The binder covered a stretch of helical surface on a TPR repeat protein from an uncultured bacterium, where tyrosines and asparagines lay alongside a methionine and a few charged side chains. The binder was a nanobody, numbered here sequentially along its chain. All structures and effects on binding came from computer modelling, and none was measured.

Target sequence: MKMTINLRKVLFFLLTLCLIGSAYAQDTALKEAEVAYTKEDYAKAIELYEGILKSNGESAAVYYNLGNTYYKAGKIAPAILNYERCLLLDPGDSDARFNLQMARQKTRAGW

Starting nanobody: DVQLVESGGGLVQPGGSLRLSCAASESINPFSPMAWYRQGPGEQRELVAVINFADITKYADSVKGRFTISRDNAKNMVYLLMSNLRPEDTAVYYCNRYRRGPWGQGTQVTVSS

Computed backbone of the complex, before any changes:
């Protein structure tokens, strides 16, 4: 009996399992960041959102949430940066565009 | 997924006031803008007011200066305070996430002399 192992199929299956596990971990981290934000622990929420970007790559939704979190923390320059990054990935996000304009007006008022 | 239940409607005379309430069945994503809509007899549903994560508000021109949207994330509540009501404000009022469906049953507001 000749046993044939298809390494490509095994690697594809293992890669698929890794992607499923990564998606589950990302969902958990997103929920934790939302809880921190709701408790007004903006430093923790920022840490969690930035960790998601580092681990899972860029996401317009995470940039939007991170921008809002920086804004609530009173850190307007990082808020603007994250809204701009959101709009690079999703130019049609009217909420991000409105919030970007709102944040920019705050910097001009300090002028 | 999240159920939103509107209440506080009723019959009121012109010039009167009402406060509508919107209760969510569970925590709402605090970053999602929330909105009130209304649908009058034989009309399409129209946007009335929007509130975003930072409590910045927008209103339909027909209600500016008379209606106020607010929210309380700790209580999972959204409100619409309606002042100086007019007969043309008669409608079923709905709350929802901005630009989202499906819709609840709403709360009837009737402004009649």

In the starting model, Pro30 and Phe31 of CDR1 lay against target Tyr37. In CDR2, Phe53, Ala54 and Ile56 covered the region around target Tyr71 and Met102. Arg99 of CDR3 formed a hydrogen bond with target Ser94 and a salt bridge with Asp95.

The first variant combined S32A, F53H and I56T, and its predicted affinity was much higher. Phe53 had only packed against the target, whereas His53 hydrogen-bonded to the target's Asn99 and Asn68 backbone while still resting on Tyr71. Thr56 kept the isoleucine's contact with target Met102 and added a hydrogen bond to Tyr71. Ala32 only grazed the surface, but binder Pro33, Val50 and Asn52 settled onto target Phe98 as CDR1 gave up some packing. Polar side chains plausibly suited this polar patch, although no single change could be credited. This became the current lead.

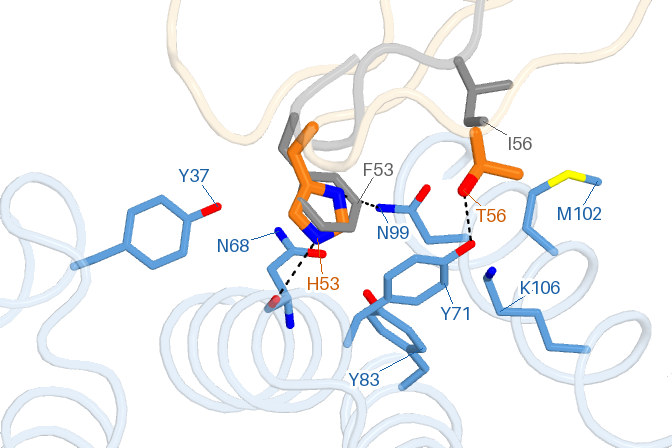
F53H and I56T near target Asn68, Tyr71, Asn99 and Met102, with old side chains in gray, new ones in orange and target residues in blue. Throughout, dashed lines are the polar contacts of just the one model drawn; the description keeps to bonds found in a majority of the models.

V50W, T56L and T57V together were predicted to destabilize the complex severely. No reliable pose emerged, so only the old contacts offered clues. Leucine could not repeat the hydrogen bond from Thr56 to target Tyr71, and tryptophan may have been too large where Val50 met target Phe98. Thr57 had hardly been involved.

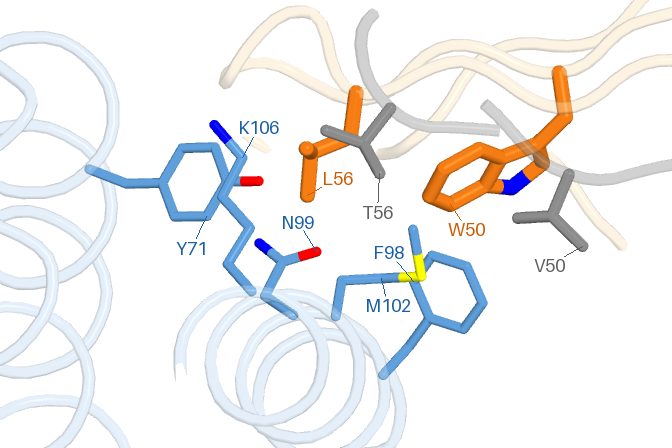
T56L and V50W near target Tyr71, Phe98 and Met102.

With N52D and H53V, predicted binding was far weaker and the nanobody could not be placed confidently. Both original CDR2 residues had hydrogen-bonded to target Asn99. Valine has no polar side-chain group, and aspartate trades a hydrogen-bond donor for a charge, so that pairing was probably disrupted.

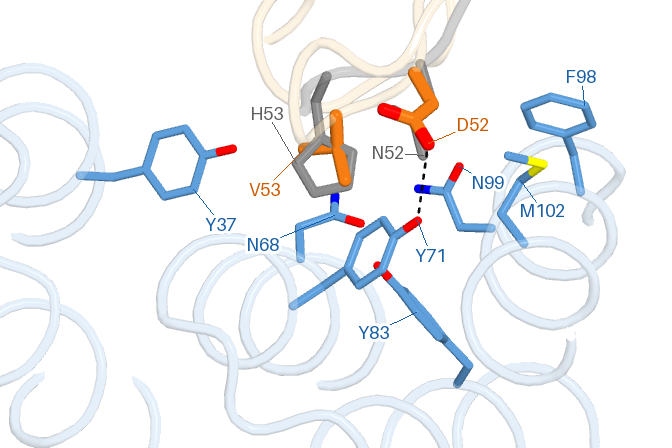
H53V and N52D near target Asn68, Tyr71, Phe98 and Asn99.

A variant carrying N52I, K58Y and R97K badly underperformed in silico, and its pose was uncertain. Isoleucine removed the amide that Asn52 had offered target Asn99. The other changes put a ring where Lys58 had packed on target Phe98 and shortened the side chain that paired with target Asp95. Any of these could have contributed.

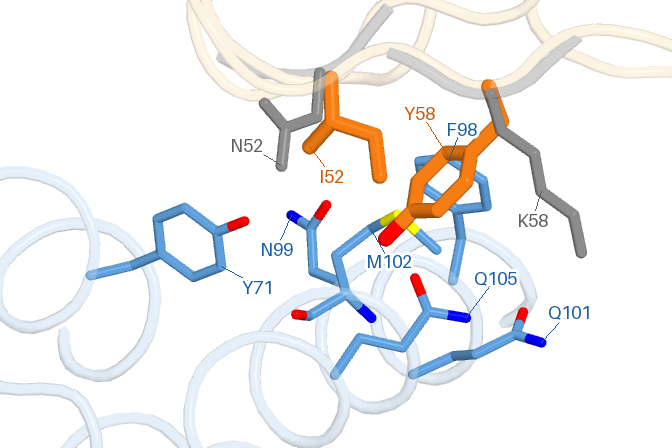
N52I and K58Y near target Phe98 and Asn99, with the variant laid onto the current lead's pose.

The combination of N52T, A54G and T56P was computed to be highly unfavorable, with no dependable binding geometry. Glycine removed the methyl group that Ala54 rested on target Tyr71, and proline removed the hydroxyl bonded to that same residue. Threonine at position 52 may have been too short to reach target Asn99.

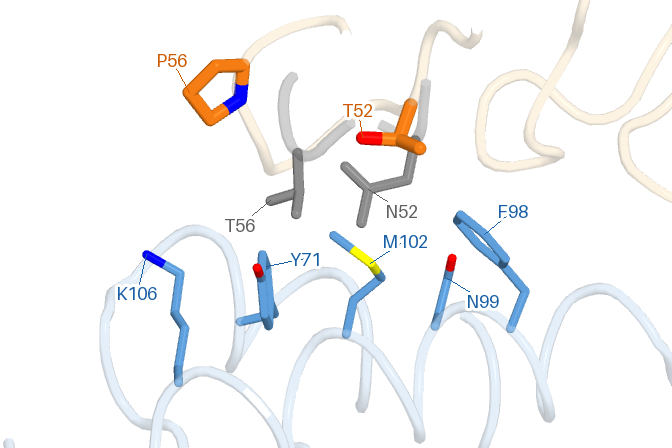
N52T and T56P near target Tyr71, Phe98 and Asn99.

Predicted affinity was lower for F31W with K58R. Trp31 reproduced the phenylalanine's packing on target Tyr37, Asn65 and Asn68 and its backbone hydrogen bond to Tyr64, so the larger ring found no new partner. Arg58 left target Phe98 and only brushed Gln101 and Met102, a loss of packing that might explain the decline.

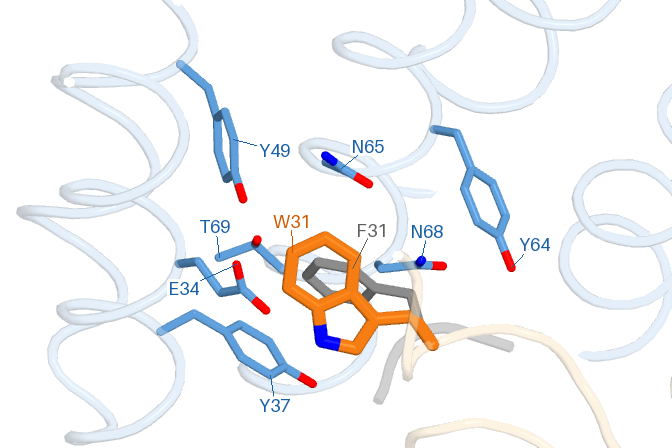
F31W among target Tyr37, Tyr64, Asn65 and Asn68.

A32S and T56E jointly gave weaker predicted binding. Glu56 still hydrogen-bonded to target Tyr71 and packed on Met102, while Ser32, like the alanine, scarcely met the target. Elsewhere, binder His53 gained contact with target Lys72, and binder Arg97 lost its salt bridge to Asp95. The local contacts offered no clear explanation.

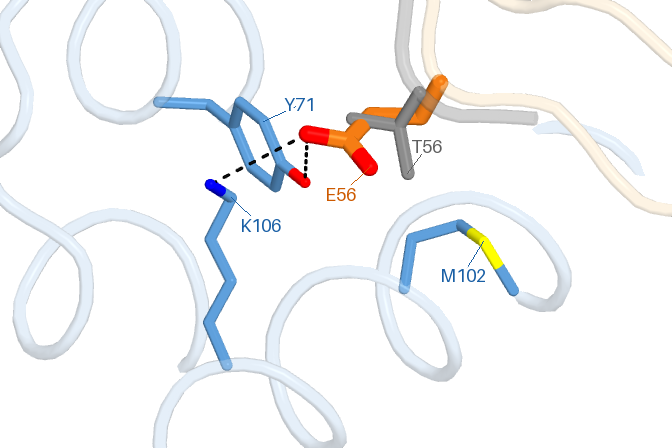
T56E beside target Tyr71, Met102 and Lys106.

The next variant, V50P with A54Q and Y98H, fell far below the current lead in silico and yielded no trustworthy pose. Binder Val50 and Tyr98 had both packed on target Phe98, so two sides of that contact were altered at once. Proline may also have distorted the strand entering CDR2, and glutamine needed more room than Ala54 beside target Tyr71.

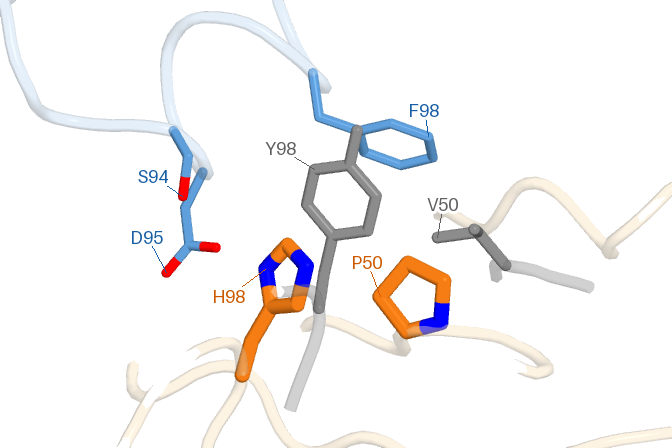
Y98H and V50P near target Ser94, Asp95 and Phe98.

A54I, R97F and Y98H were predicted to destabilize the complex greatly, leaving the binding mode unresolved. A branched side chain replaced the small alanine against target Tyr71. In CDR3, the charge facing target Asp95 disappeared and a smaller, more polar ring replaced the tyrosine on target Phe98. These effects could not be separated.

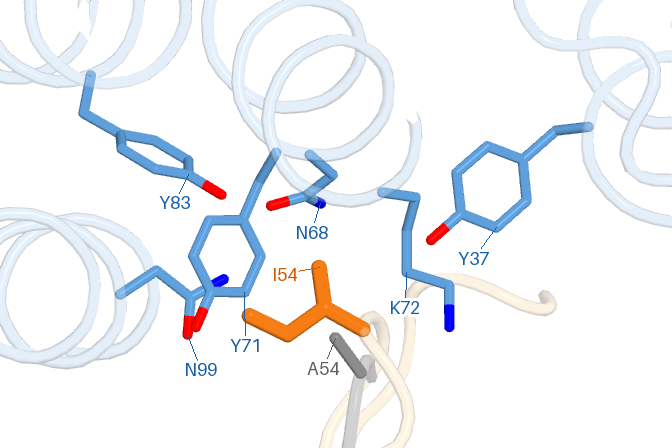
A54I near target Asn68, Tyr71 and Lys72.

Y98V with R100P left predicted affinity essentially unchanged. Val98 lost the tyrosine's contact with target Phe98 but stayed on Ser94 and formed a backbone hydrogen bond to it. Pro100 lost what little contact the arginine had made. Binder Arg99 gained salt bridges to target Asp90 and Asp93, perhaps in compensation. The current lead was retained.

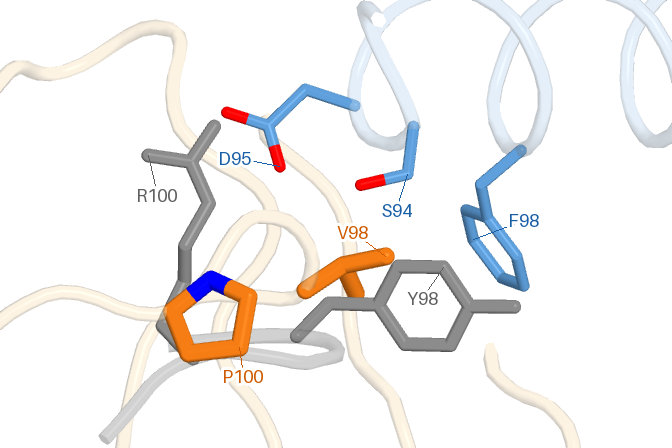
Y98V and R100P near target Ser94, Asp95 and Phe98.

Pairing H53F with T56E made predicted binding much weaker, and no convincing pose was found. Phenylalanine could not supply the histidine's hydrogen bonds to target Asn68 and Asn99. T56E had earlier accompanied a milder decline, which suggested that His53 mattered, although that variant also differed at position 32.

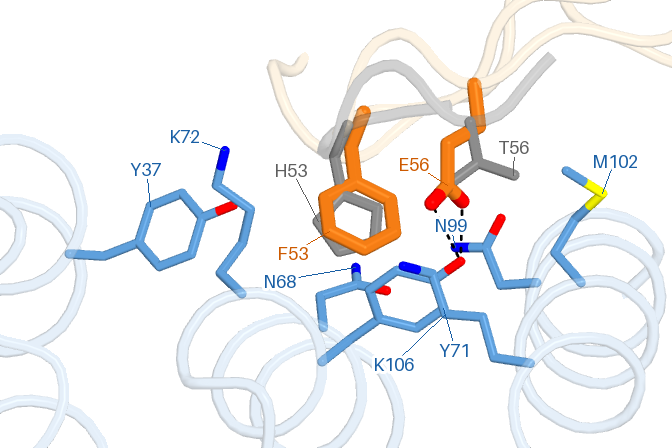
H53F and T56E near target Asn68, Tyr71, Asn99 and Met102.

H53F and T56E, this time joined by Y98F, were again computed to be very unfavorable. The added change removed only a hydroxyl from the ring that had lain on target Ser94 and Phe98. With the pose still uncertain and the CDR2 pair already costly, little could be learned about that hydroxyl.

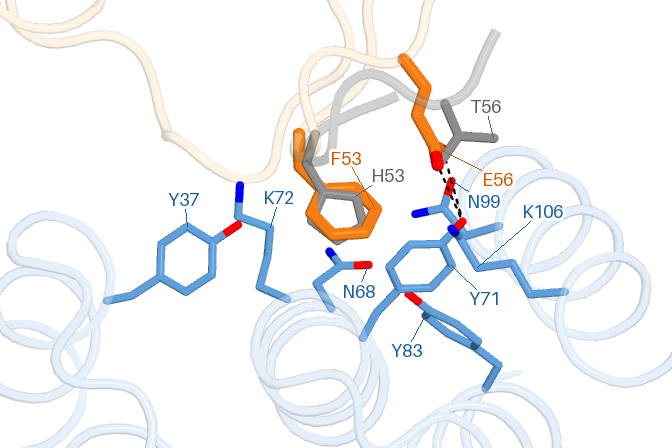
H53F and T56E near target Asn68, Tyr71, Lys72 and Asn99.

Predicted affinity dropped sharply with F31Y, A32N and Y98N. Tyr31 kept the phenylalanine's contacts and added hydrogen bonds to target Tyr49 and Asn68. Asn32 bonded to target Tyr64, and Asn98 bonded to the backbone of target Ser94 but gave up the packing on Phe98. Polar groups must shed water to form such bonds, which may be why the additions did not pay, but the contacts alone did not account for so large a drop.

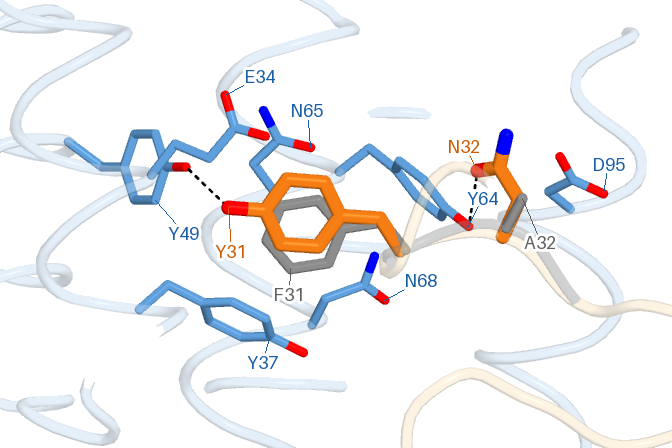
F31Y and A32N near target Tyr37, Tyr49, Tyr64 and Asp95.

The set of F31L, V50S and T56P underperformed by a wide margin in silico and had no well-defined pose. It removed the ring lying against target Tyr37, the hydrophobic contact from position 50 to target Phe98 and the hydrogen bond to target Tyr71. Weakening several parts of the interface at once was a plausible cause.

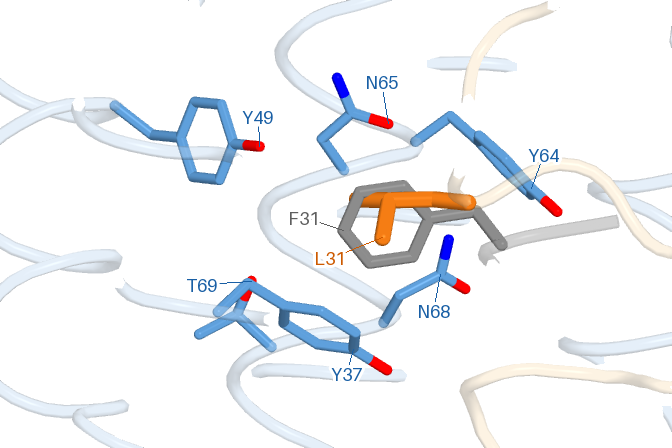
F31L among target Tyr37, Tyr64, Asn65 and Asn68.

When F31L came with R97K and R100M, predicted binding was also far weaker, and the model could not settle on a placement. Arg100 had been peripheral, and lysine preserved the charge facing target Asp95. Suspicion therefore fell on the loss of the flat Phe31 ring, though the altered reach at position 97 could not be excluded.

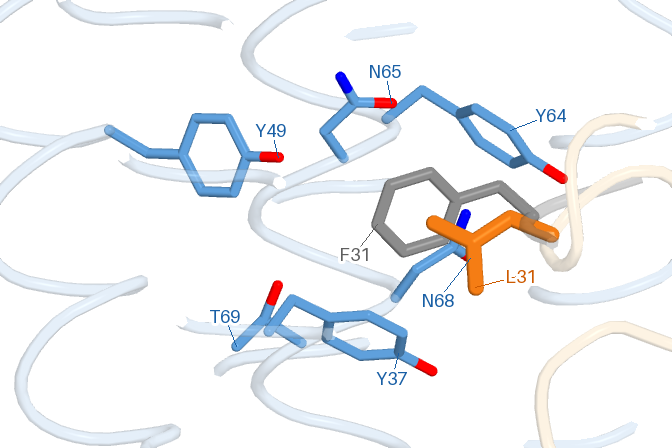
F31L near target Tyr37, Asn65 and Asn68, with the variant laid onto the current lead's pose.

R97W with Y98L was predicted to stabilize the complex. Trp97 gave up the salt bridge to target Asp95 and made no persistent contact, while Leu98 kept the packing on target Phe98 but left Ser94. Binder Arg99 now paired with target Asp93 and Asp95, so a rearranged CDR3 may have supplied the gain. It came even though Pro33 slipped off target Phe98 and His53 lost its bond to target Asn99. The variant became the current lead.

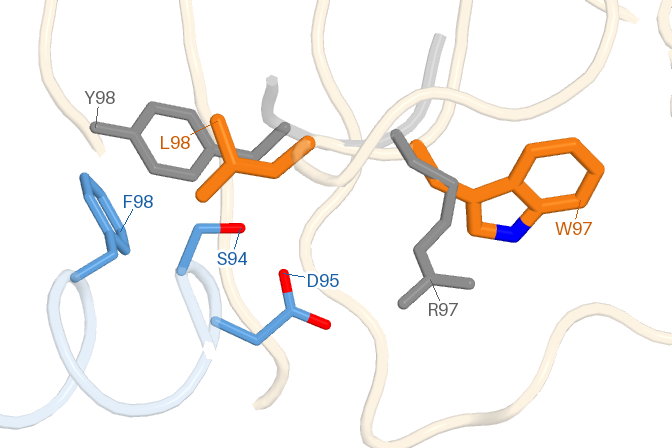
Y98L and R97W near target Ser94, Asp95 and Phe98.

Against this lead, P30R, F31Y and N52Q had a much lower predicted affinity and no credible pose. Pro30 had only skimmed target Glu34, and an arginine near that acid did not rescue the combination. The extra hydroxyl at position 31 or the longer amide at position 52 may have fitted poorly, the latter where Asn52 had bridged target Phe98 and Asn99.

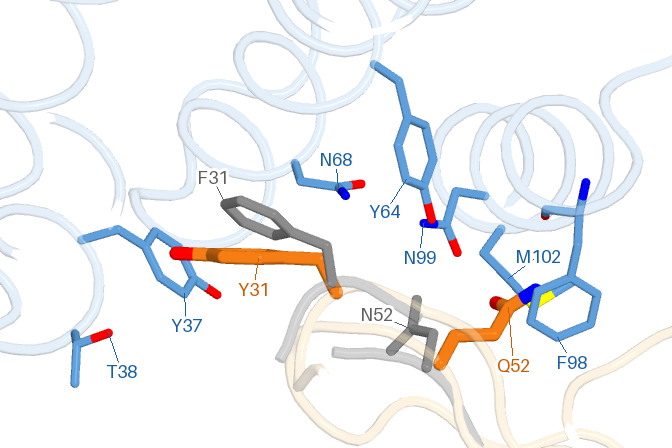
F31Y and N52Q near target Tyr37, Phe98 and Asn99, with the variant laid onto the current lead's pose.

P30I, F31I and T57S were computed to be strongly unfavorable. Ile30 reached target Tyr37, and Ile31 retained much of the phenylalanine's footprint but lost target Asn65. Ser57 lost a faint contact with target Met102. These shifts were modest for such a decline, though a branched side chain may have filled the site less well than a ring.

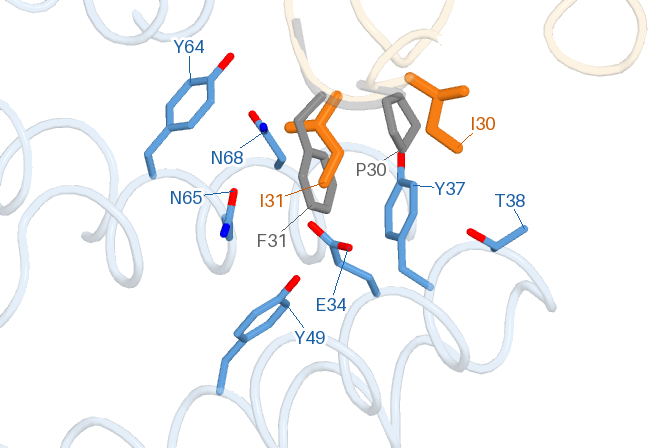
F31I and P30I near target Glu34, Tyr37, Asn65 and Asn68.

A variant with P30I, P33V and L98Y outperformed the current lead in silico. Ile30 packed on target Glu34 and Tyr37. Val33 kept the proline's contact with target Asp95, added packing on Phe98 and made a backbone hydrogen bond to Asp95, plausibly through the amide hydrogen that proline lacks. Tyr98 covered both Ser94 and Phe98 of the target. Binder His53 regained its bond to target Asn99, while Arg99 lost both salt bridges. P30I had now appeared in a gain and a loss, so its own effect remained open. All three changes were kept.

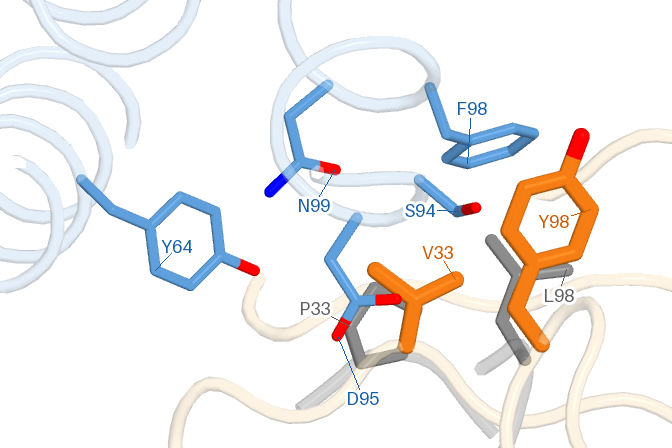
P33V and L98Y near target Ser94, Asp95 and Phe98.

This was the best design overall, with a confidently modelled interface and much stronger predicted binding than the start. It carried P30I, S32A, P33V, F53H, I56T and R97W.

Final nanobody: DVQLVESGGGLVQPGGSLRLSCAASESINIFAVMAWYRQGPGEQRELVAVINHADTTKYADSVKGRFTISRDNAKNMVYLLMSNLRPEDTAVYYCNWYRRGPWGQGTQVTVSS

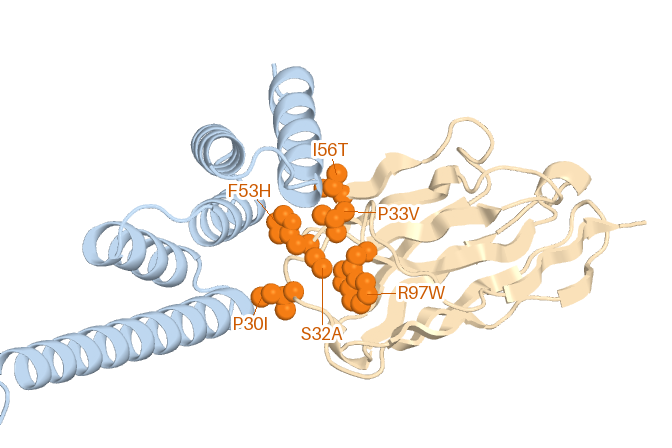
The whole final complex, with the target in pale blue, the binder in pale orange and the side chains that differ from the start as orange spheres.

Because changes always came in groups, the preferences at single positions remained inferences. The predictions favored phenylalanine at binder position 31, against target Tyr37, Tyr64, Asn65 and Asn68, with a hydrophobic neighbor at 30. In CDR2 they favored compact hydrogen-bonding side chains: Asn52 and His53 toward target Asn99, and Thr56 toward target Tyr71, with a small Ala54 between them. Target Phe98 was best served by packing from binder Val33, Val50, Asn52, Lys58 and a tyrosine or leucine at 98, while target Asp95 could be met by the backbone at position 33 without any salt bridge. The predictions argued against combinations that replaced Phe31, Val50, Asn52, His53 or Ala54, and against adding polar groups merely to collect more hydrogen bonds.